Reshaping a minibinder against a DUF1499 protein

A phenylalanine in a loop marks this site on a DUF1499 domain-containing protein from Alteromonadales. The starting design, a 75-residue minibinder, surrounds it with side chains from one helix and two strands. Every structure here is computed, and every change in binding is a model's judgment of a predicted interface, not a measurement.

Target sequence: MTVKREIAESFEIPVQEISGYIKTILSEKKRFYSYTQITQITEDCFDTVIKPIGWPLILSTKMTITFYKNEELTEVLVRTTSKKMVFHDLFNMYNGYINNFLGRLRSYS

Starting binder: DPELQEAIFGYKMMASSKIIAAALKALKYGEKAFVEGAQAAADELNKNNPYGVISISYDKKEKYLDASMNEYPNQ

That phenylalanine is the target's Phe91. The binder's first helix also lies against target Phe32, Trp55 and Ile58, while its second strand runs along the target loop from Phe87 to Phe91. All mutations are in the binder, and each mutant is built from and compared with the best design so far, the incumbent.

What do Met13Phe and Ala15Glu, both in the first helix, do to predicted affinity? They lower it. Phe13 keeps methionine's contacts with target Phe32, Pro52, Ile58 and Met93 and adds Trp55 and Tyr97, but Glu15 gives up alanine's contact with target Phe91. A charge may suit that aromatic neighbor poorly, or the rigid ring may crowd its surroundings; the pair cannot tell us which.

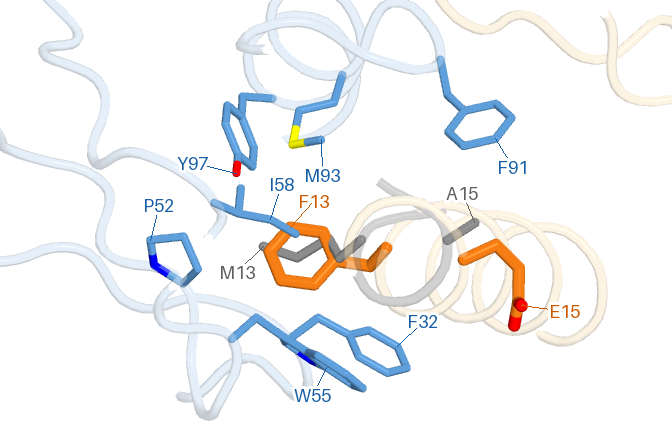
Met13Phe and Ala15Glu with target Phe32, Pro52, Trp55, Ile58, Phe91, Met93 and Tyr97, old side chains in gray, new in orange and target residues in blue. In every panel, a dashed line is a polar contact in that particular model; the description keeps to bonds found in a majority of the models.

Do Lys12Arg, Ile19Ser and Tyr64Asp amount to a gain, a loss or neither? A large predicted loss, and the model cannot place the mutant reliably. In the incumbent, Lys12 and Ile19 touch target Phe91, Ile19 also meets Leu90, and Tyr64 lies along target Phe87, His88 and Asp89. Stripping nonpolar surface from beside Leu90 and Phe91 is one plausible cause.

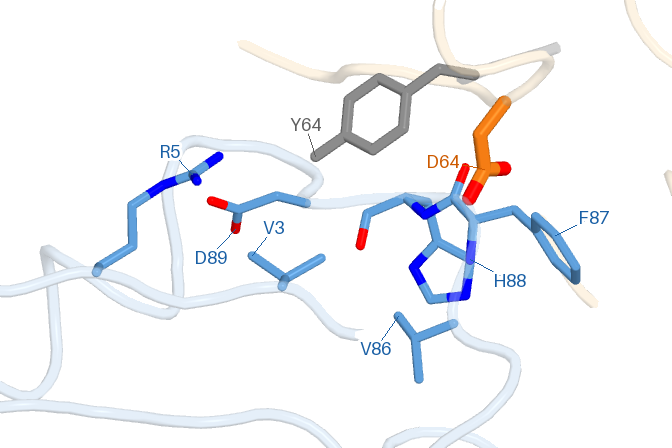
Tyr64Asp laid onto the earlier pose, near target Phe87, His88 and Asp89.

Is Ala15Tyr with Ser17Val an upgrade over the incumbent? No, it is a predicted downgrade. Tyr15 stays against target Phe91 and adds a hydrogen bond to the Leu90 backbone, while Val17 keeps target Ile58 but loses Trp55. Binder Met13 also leaves target Phe32 and Met93, so the bulkier pair may unseat the helix.

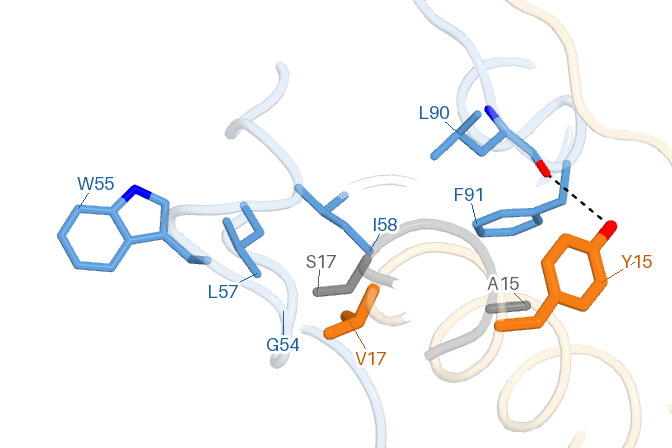
Ser17Val and Ala15Tyr with target Trp55, Ile58, Leu90 and Phe91.

Does Ser68Phe improve binding? No, predicted binding declines sharply, with no dependable placement on the target. Ser68, in the second strand, only grazes target Phe91. A large ring here may disturb the neighboring backbone pairing or the binder's own fold, though the contacts do not settle this.

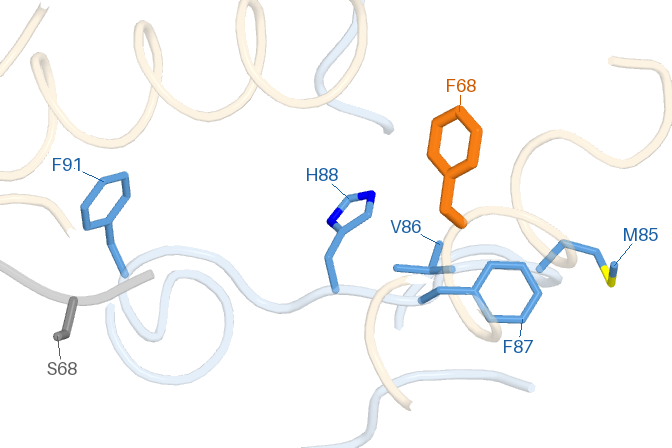
Ser68Phe laid onto the earlier pose, near target Phe87, His88 and Phe91.

Is binding worse or better with Lys12Ile? Worse, by prediction. Both side chains touch target Phe91, and binder Ser16 now does too, so the contacts offer no explanation. Lysine's long, flexible chain may lie along the ring better than a branched one.

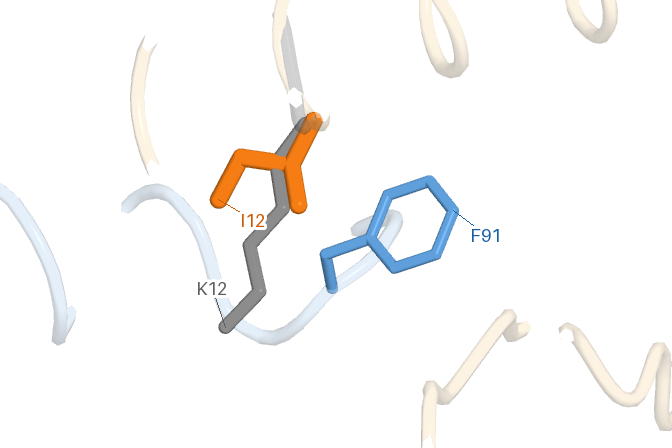
Lys12Ile beside target Phe91.

What do Glu6Leu and Met69Lys do to predicted affinity? They lower it greatly, leaving the binder's position uncertain. Before the change, Glu6, early in the helix, rests against target Phe32, and Met69, in the second strand, against Phe91. Removing one charge or bringing the other up to a nonpolar ring could each contribute.

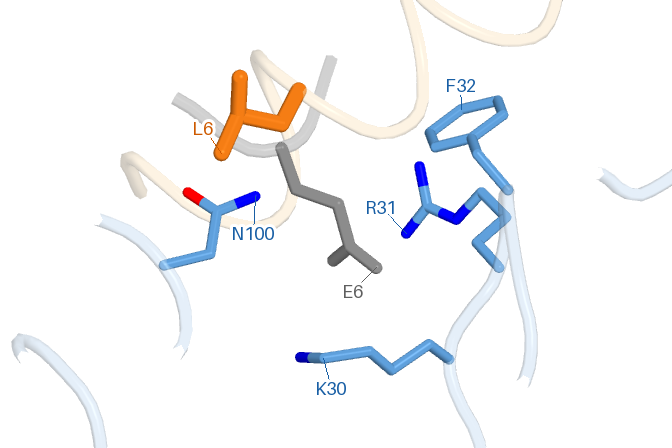
Glu6Leu laid onto the earlier pose, near target Arg31 and Phe32.

Is Ala67Pro with Met69Val a gain, a loss or neutral? A heavy predicted loss, with no trustworthy complex. Ala67 sits against target Leu90 and Phe91 and forms a backbone hydrogen bond with Phe91. Proline lacks an amide hydrogen and fits strands badly, so it may break that pairing, while valine has less reach than methionine toward the ring.

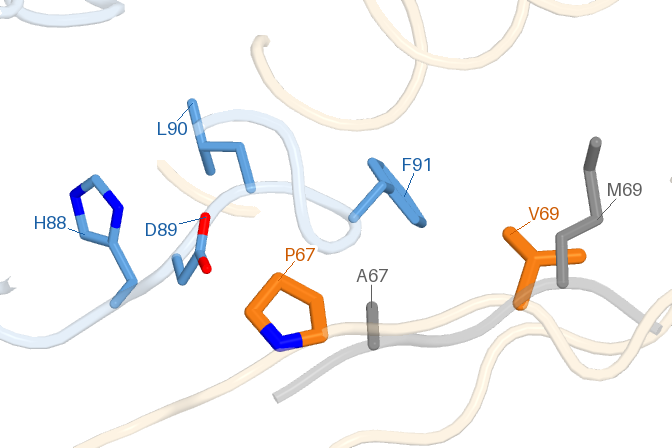
Ala67Pro and Met69Val with target His88, Asp89, Leu90 and Phe91.

Is Ser17His an upgrade? Yes, the model ranks it higher, and it becomes the incumbent. Serine touches target Trp55 and Ile58; histidine keeps both, reaches Pro56 and Leu57, and hydrogen-bonds to the Leu57 backbone. A modest polar ring appears to suit a loop offering both nonpolar side chains and available backbone.

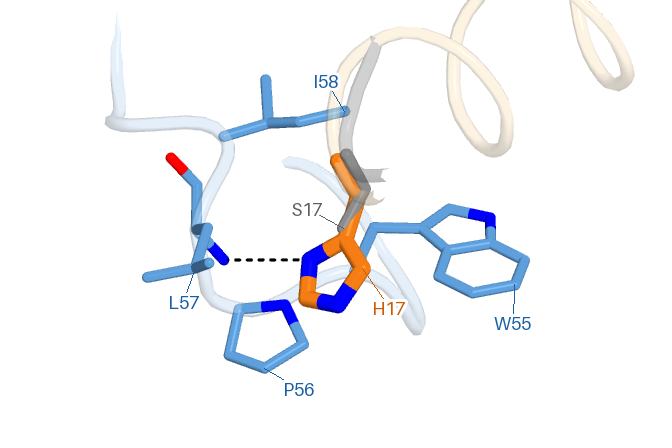
Ser17His with target Trp55, Pro56, Leu57 and Ile58.

Does Met14Tyr improve on this new incumbent? No, predicted binding is on a par, so Met14 stays. Either side chain extends from the helix to target Trp55, and a ring seems to offer the tryptophan nothing more than methionine does.

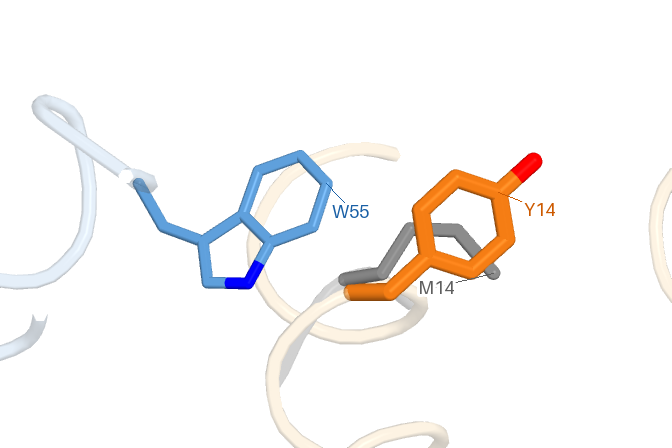
Met14Tyr beside target Trp55.

Is binding worse or better with Ile19Val and Ile54Ala? Much worse, the model predicts. Val19 retains target Leu90 but no longer reaches Phe91, while Ala54, in the first strand, still touches Phe91 with a smaller side chain. Binder Met14 also loses target Trp55, and binder His17 its hydrogen bond. Trimming both probably loosens the pocket around the phenylalanine.

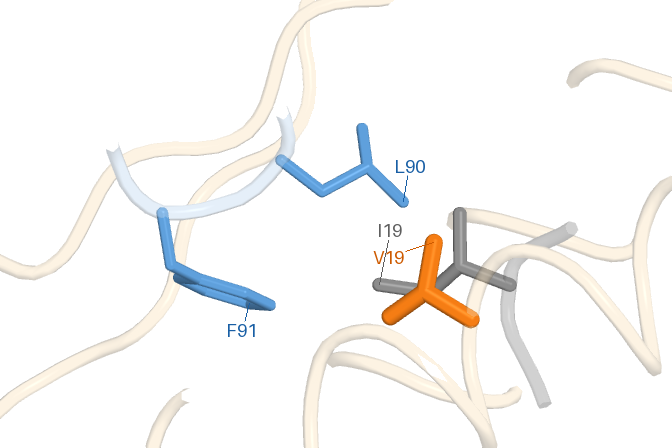
Ile19Val with target Leu90 and Phe91.

What do His17Trp and Tyr64Arg do to affinity? They lower it steeply in the prediction. Trp17 touches target Gly54 and Leu57 but loses Trp55, Pro56, Ile58 and the backbone hydrogen bond, suggesting it is too large. Arg64 remains against target Phe87 and His88 but lacks tyrosine's hydrogen bonds to Arg5 and the Asp89 backbone.

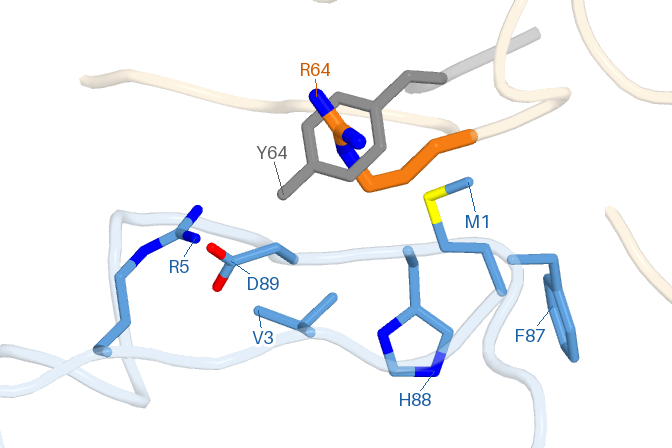
Tyr64Arg with target Arg5, Phe87, His88 and Asp89.

Do Glu6Asn, Lys12Tyr and Ser68Ala make a gain, a loss or neither? A large predicted loss, with no reliable binding arrangement. They remove the acid beside target Arg31 and Phe32, replace the lysine against Phe91, and drop a hydroxyl at that ring's edge. Positions 12 and 68 have each proved sensitive alone, but blame cannot be assigned here.

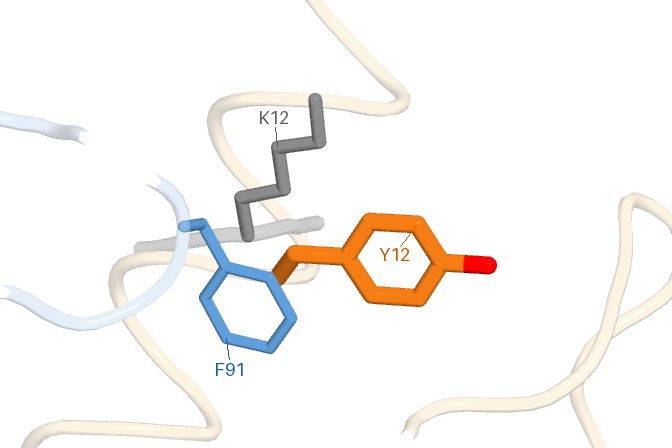
Lys12Tyr laid onto the earlier pose, beside target Phe91.

Is Met14Ile an upgrade? No, it is a predicted downgrade. Ile14 leaves target Trp55 and touches Phe32 instead, and contacts shift elsewhere along the helix. Since methionine and tyrosine both meet the tryptophan and fare alike, this position seems to need reach that isoleucine lacks.

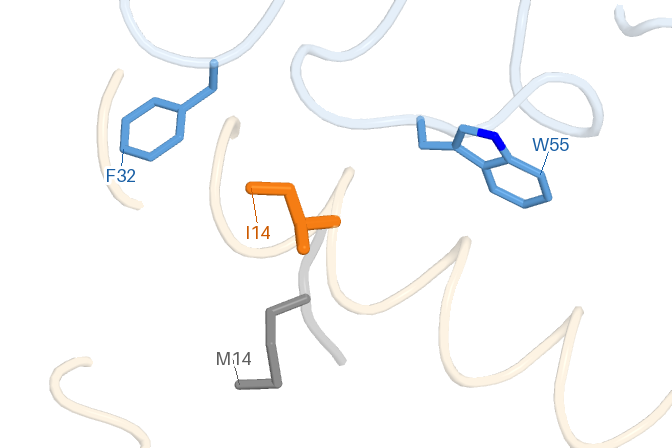
Met14Ile with target Phe32 and Trp55.

Does Ile19Lys with Leu65Met improve binding? No, predicted binding falls a long way, and the model finds no convincing fit. Ile19 and Leu65 both touch target Leu90 in the incumbent, and Leu65 pairs its backbone with target Phe87. A charge in this nonpolar cluster is the likelier culprit, though neither mutation is tested alone.

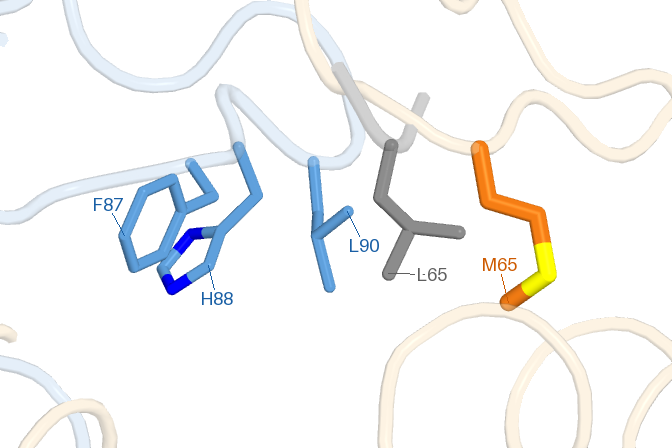
Leu65Met laid onto the earlier pose, near target Phe87, His88 and Leu90.

Is binding worse or better with Met13Thr and Ile54Leu? Far worse in the model, which cannot settle on a placement. Threonine is probably too short and polar to span target Phe32, Pro52, Ile58 and Met93 as methionine does. Leu54 also reshapes the surface offered to target Phe91.

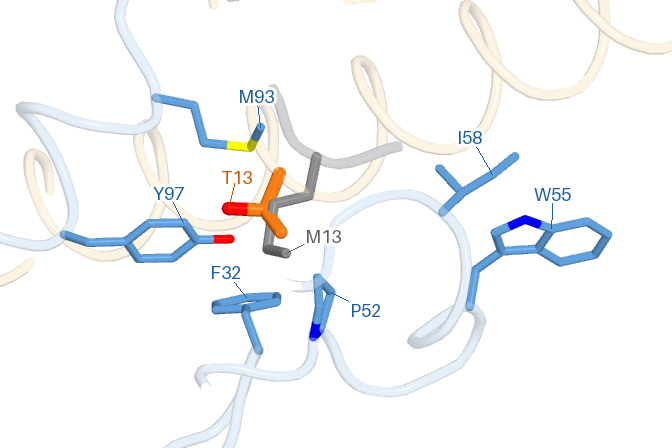
Met13Thr laid onto the earlier pose, near target Phe32, Pro52, Ile58 and Met93.

What does Glu6Asp do to affinity? Nothing meaningful; predicted affinity holds steady, and Glu6 stays. Aspartate keeps target Phe32 and turns the contact with Arg31 into a salt bridge. At the interface's edge, competition from water may leave such a bridge worth little.

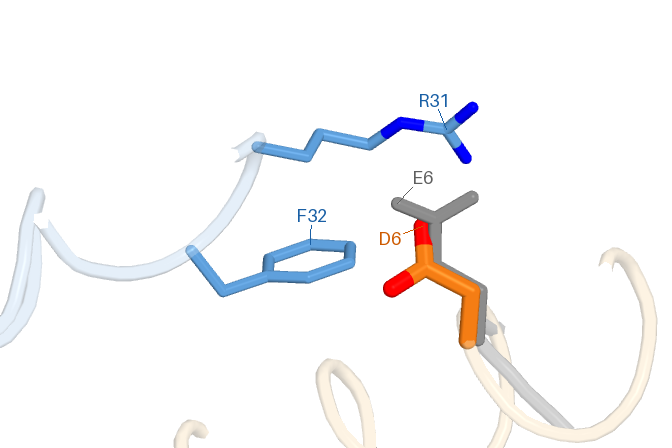
Glu6Asp with target Arg31 and Phe32.

Are His17Ser, Leu27Lys and Tyr64Glu together a gain, a loss or neutral? A predicted gain, and all three enter the incumbent. Glu64 gives up several tyrosine contacts but forms a salt bridge with target Lys84 and a hydrogen bond to His88. Lys27 brushes target Val86, where leucine made no lasting contact, and binder Ile20, Ala23 and Leu24 close on target Phe87. The restored Ser17 touches only target Trp55, so the benefit probably comes from the rearrangement around Phe87.

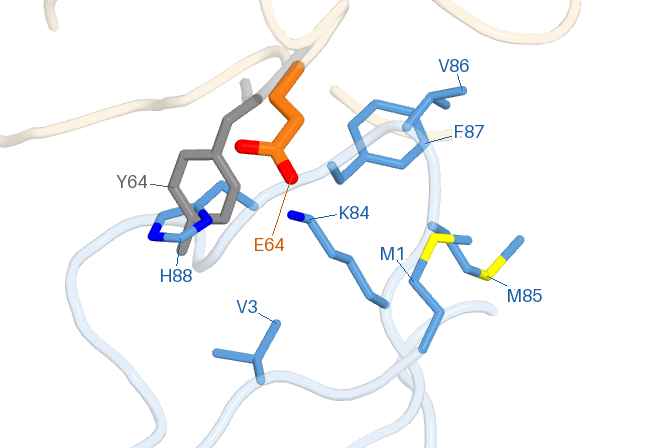
Tyr64Glu with target Lys84, Val86, Phe87 and His88.

Is Ala23Tyr with Leu65Tyr an upgrade? No, it is a major predicted downgrade. Both tyrosines touch target Phe87, and Tyr23 adds Val86, but position 65 loses the backbone hydrogen bonds it now makes with target Val86 and His88. Binder Ile20 and Leu24 lose Phe87 too. The two rings may wedge helix and strand away from the loop.

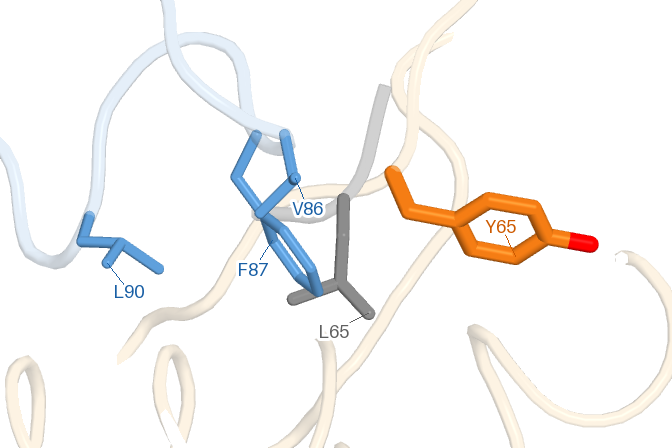
Leu65Tyr with target Val86, Phe87 and Leu90.

Does Ala23Val with Glu64Ser improve binding? Yes, predicted binding improves, and both mutations are kept. Val23 only skims target Val86 and Phe87, and Ser64 gives up the salt bridge and hydrogen bond, lightly touching target Val86 and His88. Meanwhile binder Ile19 regains target Leu90 and Ile20 reaches Ile58. Better seating of the helix may outweigh the lost polar contacts.

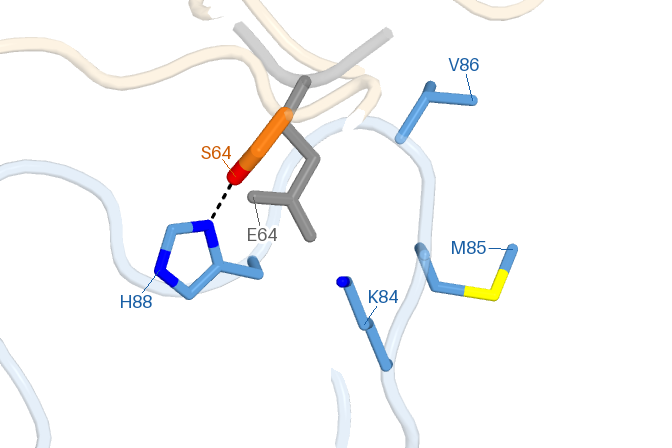
Glu64Ser with target Lys84, Met85, Val86 and His88.

That mutant is the best design overall, predicted to bind far better than the start and modelled with a confident interface. It differs from the start by Ala23Val, Leu27Lys and Tyr64Ser.

Final binder: DPELQEAIFGYKMMASSKIIAAVLKAKKYGEKAFVEGAQAAADELNKNNPYGVISISYDKKEKSLDASMNEYPNQ

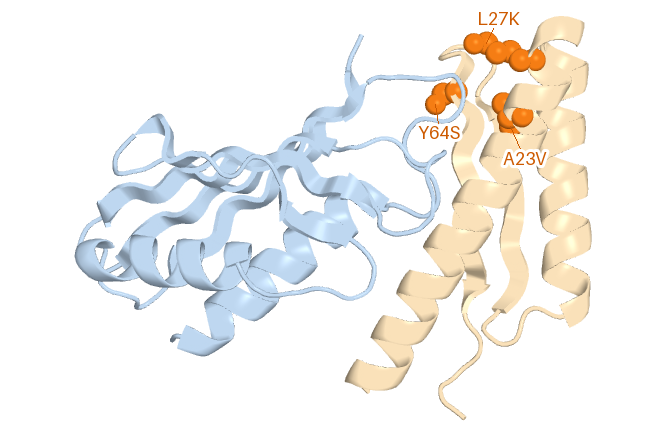
The final complex, with the target pale blue, the binder pale orange and side chains that differ from the start as orange spheres.

The predictions favor a close, mostly nonpolar enclosure for target Leu90 and Phe91: binder Ile19, Ile54 and Met69, small residues at 15, 16 and 67, and the long chain of Lys12. They favor a second strand whose backbone pairs with target Val86, His88 and Phe91 through Leu65 and Ala67. Along the helix, Phe9, Met13 and Ile20 cover the target's other nonpolar patches, methionine or tyrosine at 14 reaches target Trp55, and either acid serves at 6. Serine or histidine suits 17, and the best design has modest side chains at 23 and 64.

The model disfavors isoleucine at 12 or 14 and phenylalanine at 68. On the weaker evidence of combined mutations, it also argues against shrinking or charging the pocket around target Phe91, proline in the pairing strand, and large rings at 17, 23 or 65. Throughout, added contacts and salt bridges are no guarantee of tighter predicted binding.